Student: The target is a bacterial DUF5615 domain-containing protein: MRILIDECLDWRLCRSFAEHECSSVGKTGWNGLRNGELLEKAQTYFDVFLTGDRNLTFQQQLSEFDIAIVVLQAETIQLQQILRLIPKVLTLLPTLKPGQVVYVSS

The starting binder is an antibody Fv: VH: QVQLVQSGAEVKKPGASVKVSCKASGYTFTNSAIEWVRQAPRQGLEWMGEIRNFLNHVRLNQKFKDRVTMTRDTSTSTVYMELSSLRSEDTAVYYCARNRLIIPSIYWGQGTLVTVSS VL: DIVMTQTPLSLSVTPGQPASISCRSSQSHVYSDGFYLIYWYLHKPGQPPQLLIYEASFRASGVPDRFSGSGSGTDFTLKISRVEAEDVGVYYCMQILRGIRTFGGGTKVEIK

How does it sit?

Tutor: Every structure and outcome here is a computed prediction, not a laboratory measurement. Numbering is sequential along each chain; binder residues are marked heavy or light, and unmarked ones are the target's.

Heavy R52 forms a salt bridge with D47, while heavy N31, F54 and L55 surround M1. Heavy I102 lies against an aromatic patch, and the first light-chain loop covers the helix bearing E37 and K41. This is our initial working design.

Student: The first round brings light Y39H and light L97P. The tyrosine hydrogen-bonds to Y45, and the leucine grazes E40. What happens to binding?

Tutor: It likely drops sharply. No reliable pose emerges, so the cause is uncertain: histidine may fall short of Y45, or proline may distort its loop.

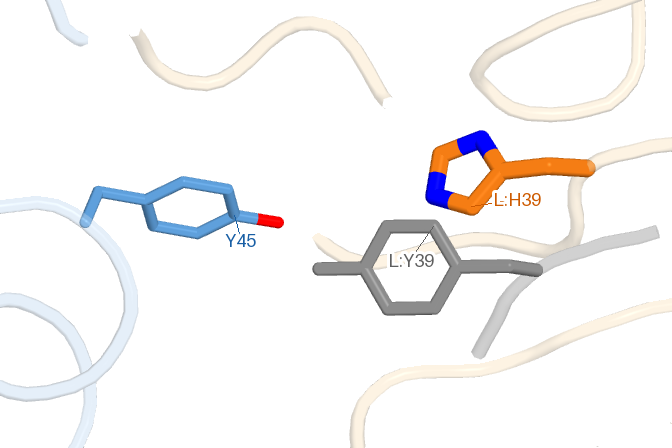
Light Y39H beside target Y45, with the old side chain gray, the new one orange and target residues blue. Here and below, any dashes link polar atoms that lie close in one sampled model; the text goes by what most predictions agree on, which may be fewer bonds.

Student: Heavy F54 rests on M1 and P94, and light Y31 on L33, E37 and K41. How would the binder fare with heavy F54R and light Y31T?

Tutor: Likely far worse than the working design. Its placement is unclear, but losing two aromatic rings plausibly removes useful packing surface.

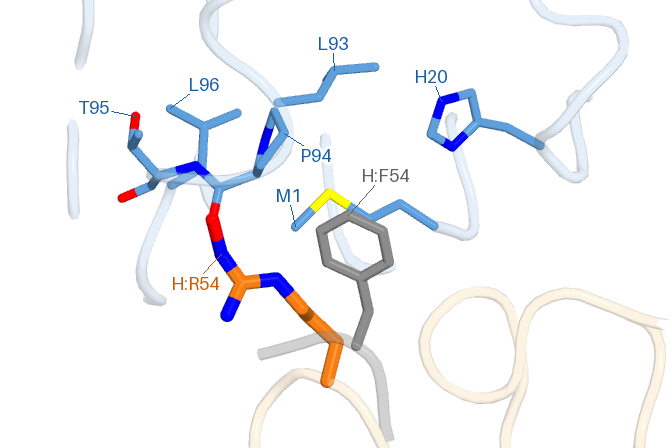
Heavy F54R with target M1, H20 and L93 through L96.

Student: Besides pairing with D47, heavy R52 hydrogen-bonds to the backbones of Q43, F46 and D66. Light L37 leans on K41. Is binding better after heavy R52M and light L37H?

Tutor: No, it is predicted to be much worse. There is no dependable structure, though methionine cannot supply arginine's charge or hydrogen bonds. The histidine could also contribute.

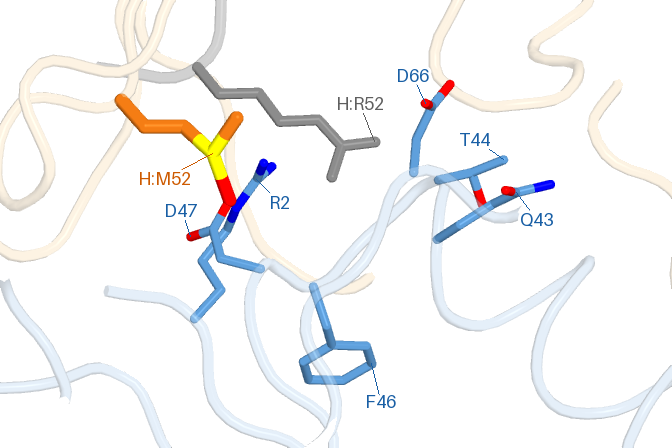
Heavy R52M among target R2, Q43, F46, D47 and D66.

Student: Heavy N31 hydrogen-bonds to the backbones of M1 and E19, and light Y31 lies along E37 and K41. What do heavy N31E and light Y31F do to binding?

Tutor: It likely goes down, with the new contacts unresolved. Glutamate lacks asparagine's donor group and may repel E19 and E21, although the lost tyrosine hydroxyl might matter too.

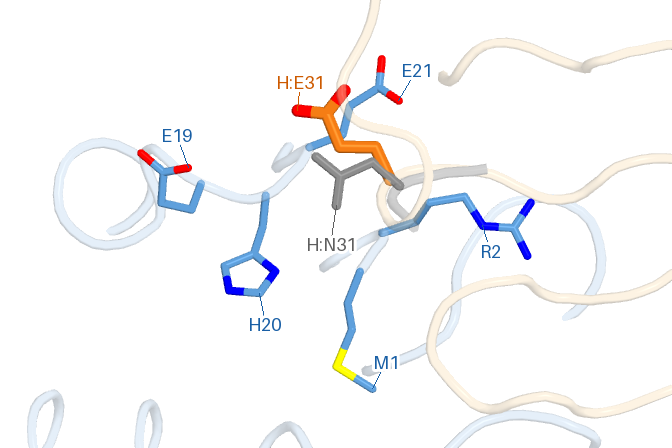
Heavy N31E near target M1, E19, H20 and E21.

Student: Suppose heavy N31S replaces that same backbone-binding asparagine, and light S32H replaces a serine hydrogen-bonded to E37. How would that compare?

Tutor: Likely far worse. Without a trustworthy pose, I can only suggest that serine is too short at the first site, or histidine too bulky at the second.

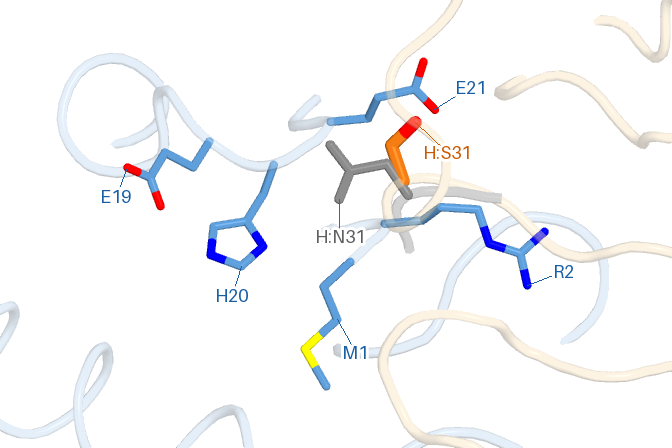
Heavy N31S near target M1, E19, H20 and E21.

Student: Heavy L55 touches M1, L96 and P98, and heavy H57 touches P98. Is binding better after heavy L55W and heavy H57Y?

Tutor: Better, yes, by prediction, and both join the working design. Tryptophan keeps leucine's partners, adds D47, A68 and K97, and hydrogen-bonds to the L96 backbone. Tyrosine keeps P98 and hydrogen-bonds to D66. Light R98 loses its backbone bond to E40, but large rings that both pack and donate hydrogen bonds seem to outweigh that. The credit belongs to the pair.

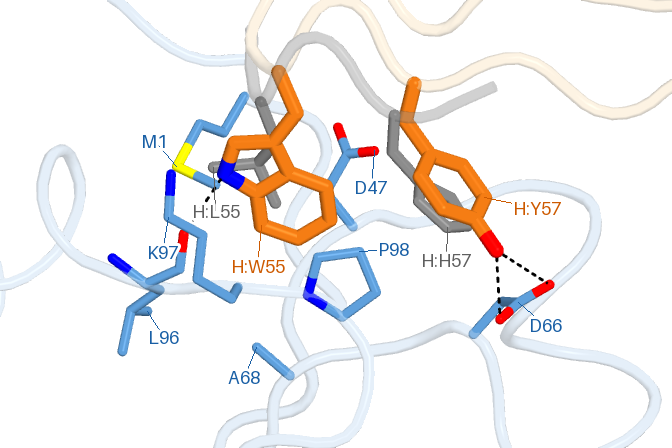
Heavy L55W and H57Y with target M1, D47, D66, A68 and L96 through P98.

Student: Heavy N99 only brushes R2, T44 and Y45, as light R98 does E40 and Q43. What happens to binding with heavy N99Y and light R98K?

Tutor: It likely stays put, so neither is kept. Lysine makes a backbone hydrogen bond with E40. The tyrosine and heavy L101 reach Y45, but heavy I102 and P104 leave it, so the changes may cancel.

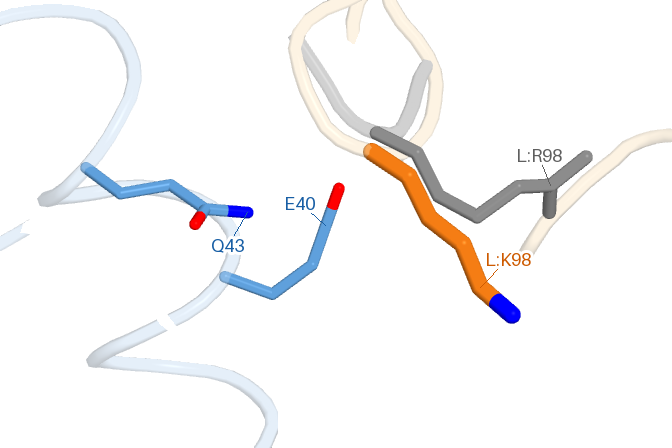
Light R98K beside target E40 and Q43.

Student: Heavy I102 nestles against T28, W30, Y45 and F46, and heavy F54 against M1 and P94. How would heavy F54R with heavy I102T fare?

Tutor: Likely far worse. Threonine keeps the same neighbors, while arginine retains M1 but loses P94. Both rounds containing heavy F54R fare badly, hinting that charge suits this nonpolar spot poorly, though threonine also offers less hydrophobic surface.

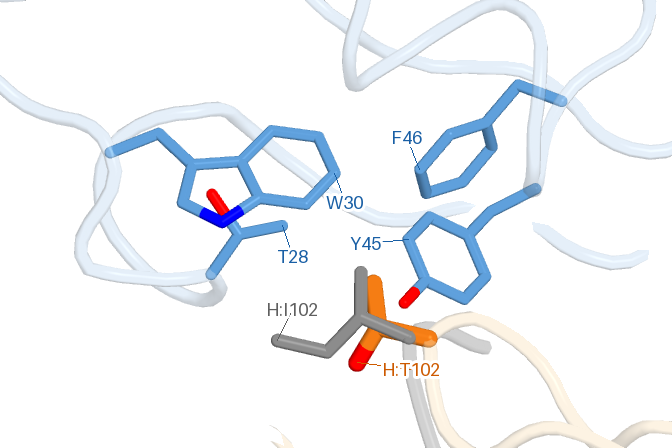
Heavy I102T against target T28, W30, Y45 and F46.

Student: Heavy R52 holds D47 and the nearby backbone, while heavy F54 covers M1 and P94. Do heavy R52N and heavy F54Y improve binding?

Tutor: No, predicted binding is worse. Tyrosine preserves the ring's contacts, but asparagine manages only a hydrogen bond to D47. Losing arginine's network is the likelier cause.

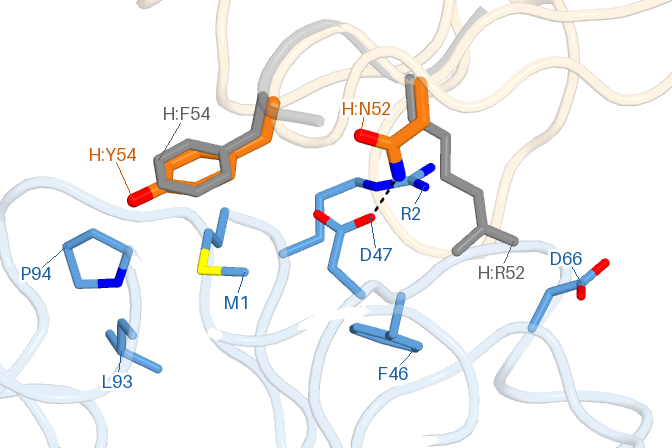
Heavy R52N and F54Y with target M1, F46, D47, D66 and P94.

Student: What happens to binding when heavy N31S accompanies heavy N99Y? The first asparagine bonds to the M1 and E19 backbones; the second skims R2, T44 and Y45.

Tutor: It likely falls. Serine touches only H20, and tyrosine again meets Y45 as heavy I102 and P104 withdraw. Since heavy N99Y appears earlier in a neutral pair, suspicion falls on the lost backbone bonds.

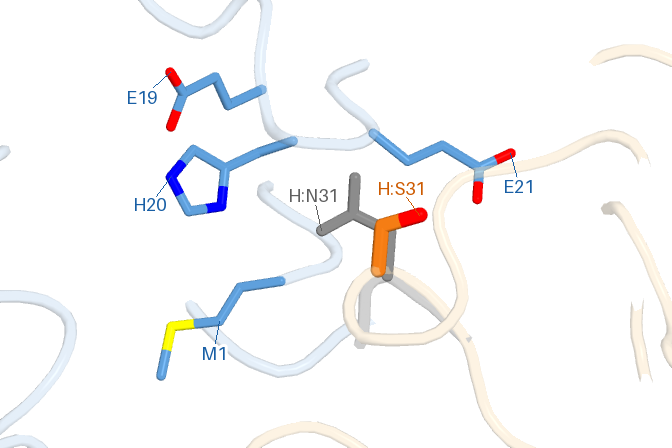
Heavy N31S beside target M1, E19, H20 and E21.

Student: Light H29 grazes E37 and E40, and light S32 hydrogen-bonds to E37. Were the binder to carry light H29Y and light S32E, how would it do?

Tutor: Likely on par, leaving the working design unchanged. Tyrosine finds no lasting contact, and glutamate loses the bonds to E37. Those bonds may be dispensable, or offset by shifts such as light F35 meeting K41.

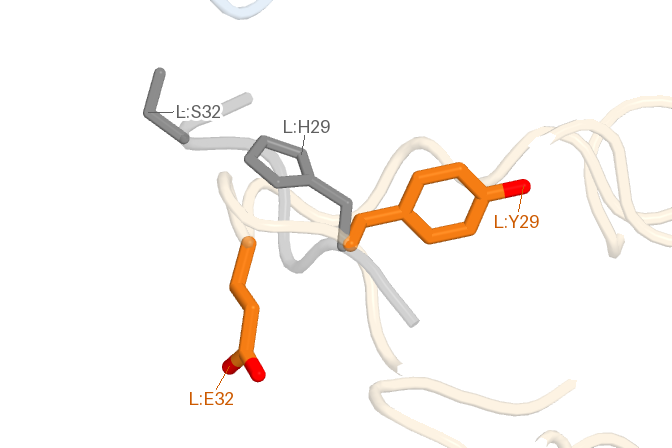
Light S32E and H29Y, with the old binder overlaid on the new pose and no target residue near enough to draw.

Student: Heavy F54 still sits on M1 and P94, and heavy P104 on Y45. Is binding better after heavy F54Y and heavy P104I?

Tutor: Yes, it is predicted to improve, and both are carried forward. Tyrosine keeps M1 and P94 and adds H20, while isoleucine has no stable target contact. The extra packing may help, or removing proline may let the loop settle differently; this round cannot separate them.

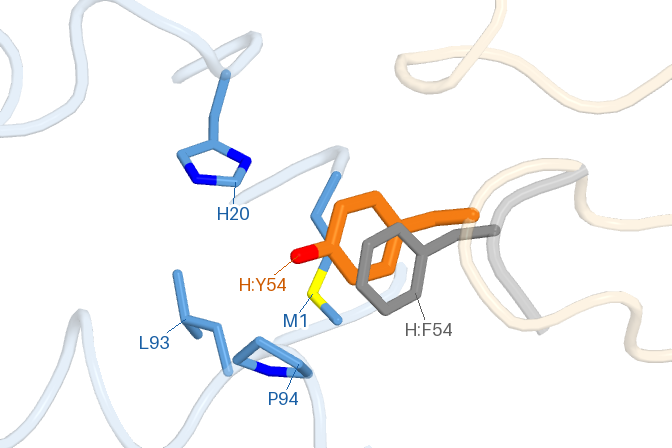
Heavy F54Y with target M1, H20, L93 and P94.

Student: Heavy N99 now hydrogen-bonds to the T44 backbone, and heavy T30 just reaches M1. What happens to binding with heavy T30L and heavy N99I?

Tutor: It likely goes down. Leucine still only skims M1, and isoleucine loses touch with the target. Its side chain cannot hydrogen-bond to T44, which may explain the decline.

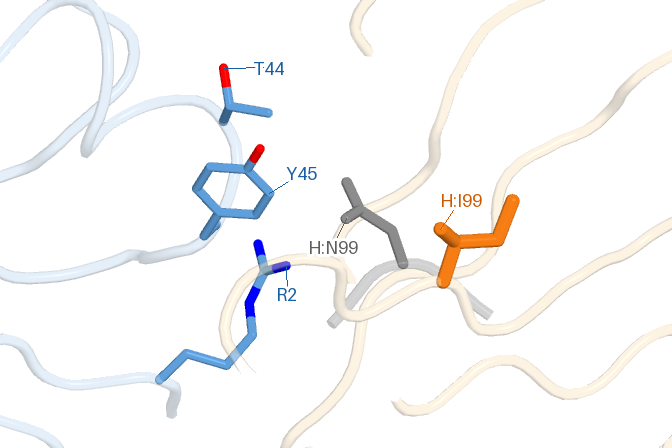
Heavy N99I near target R2, T44 and Y45.

Student: Heavy R52 retains its network around D47, while light I38 has no regular target partner. How would heavy R52N with light I38L fare?

Tutor: Likely far worse than the working design. Leucine makes no lasting contact either, and asparagine again bonds only to D47. That points to arginine's reach and charge, although an indirect effect of leucine remains possible.

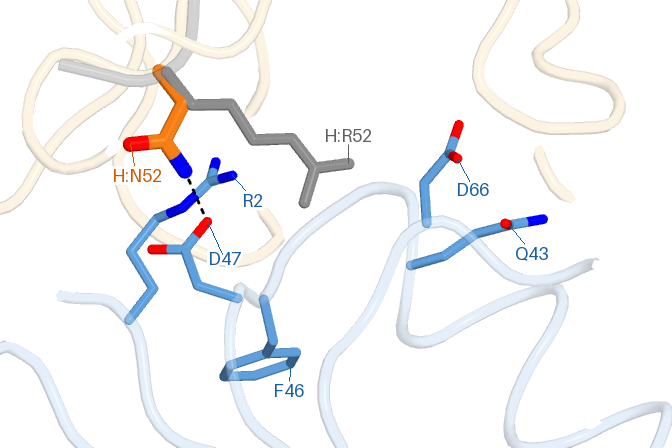
Heavy R52N among target R2, Q43, F46, D47 and D66.

Student: Light S32 hydrogen-bonds to E37, and light D33 rests on L33. Is binding better after light S32E and light D33W?

Tutor: Not better; it is predicted to be about unchanged, so neither is adopted. Glutamate merely brushes E37, while tryptophan lies against R34 and E37. New packing may balance the lost bonds.

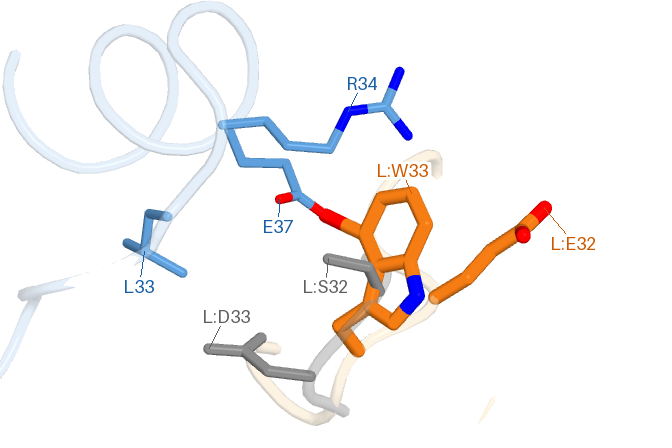
Light D33W and S32E with target L33, R34 and E37.

Student: Which design comes out best overall?

Tutor: The one carrying heavy F54Y, L55W, H57Y and P104I. It is predicted to bind far better than the start, with moderate confidence in its interface.

Its sequence is: VH: QVQLVQSGAEVKKPGASVKVSCKASGYTFTNSAIEWVRQAPRQGLEWMGEIRNYWNYVRLNQKFKDRVTMTRDTSTSTVYMELSSLRSEDTAVYYCARNRLIIISIYWGQGTLVTVSS VL: DIVMTQTPLSLSVTPGQPASISCRSSQSHVYSDGFYLIYWYLHKPGQPPQLLIYEASFRASGVPDRFSGSGSGTDFTLKISRVEAEDVGVYYCMQILRGIRTFGGGTKVEIK

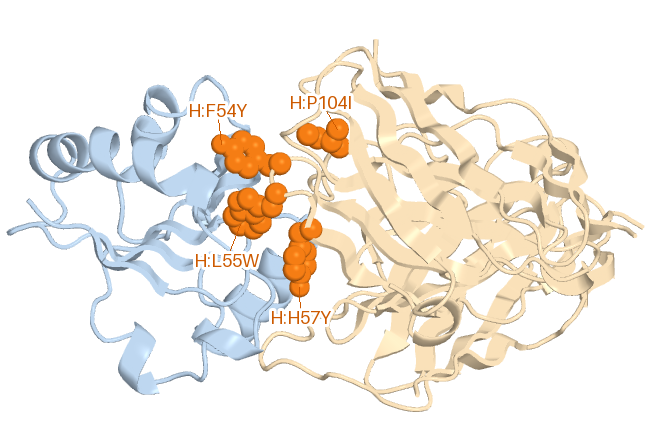
The final complex, with the target pale blue, the binder pale orange and side chains that differ from the start as orange spheres.

Student: What does this target want from a binder?

Tutor: The predictions favor an interface built on the second heavy-chain loop. Heavy 52 suits arginine, which reaches D47 and the surrounding backbone. Heavy 54, 55 and 57 suit aromatic side chains: tyrosine over M1 and P94, tryptophan along L96 to P98, and tyrosine beside D66. They also favor asparagines at heavy 31 and 99 for bonding to target backbone, and keeping hydrophobic heavy I102 and hydrogen-bonding light Y39 at Y45. Light 29, 32 and 33 tolerate some changes without predicted gain.

Avoid shortening heavy R52, putting charge at heavy 54, or giving up the backbone bonds of heavy N31. Because every replacement comes paired with another, these preferences for single positions remain inferences.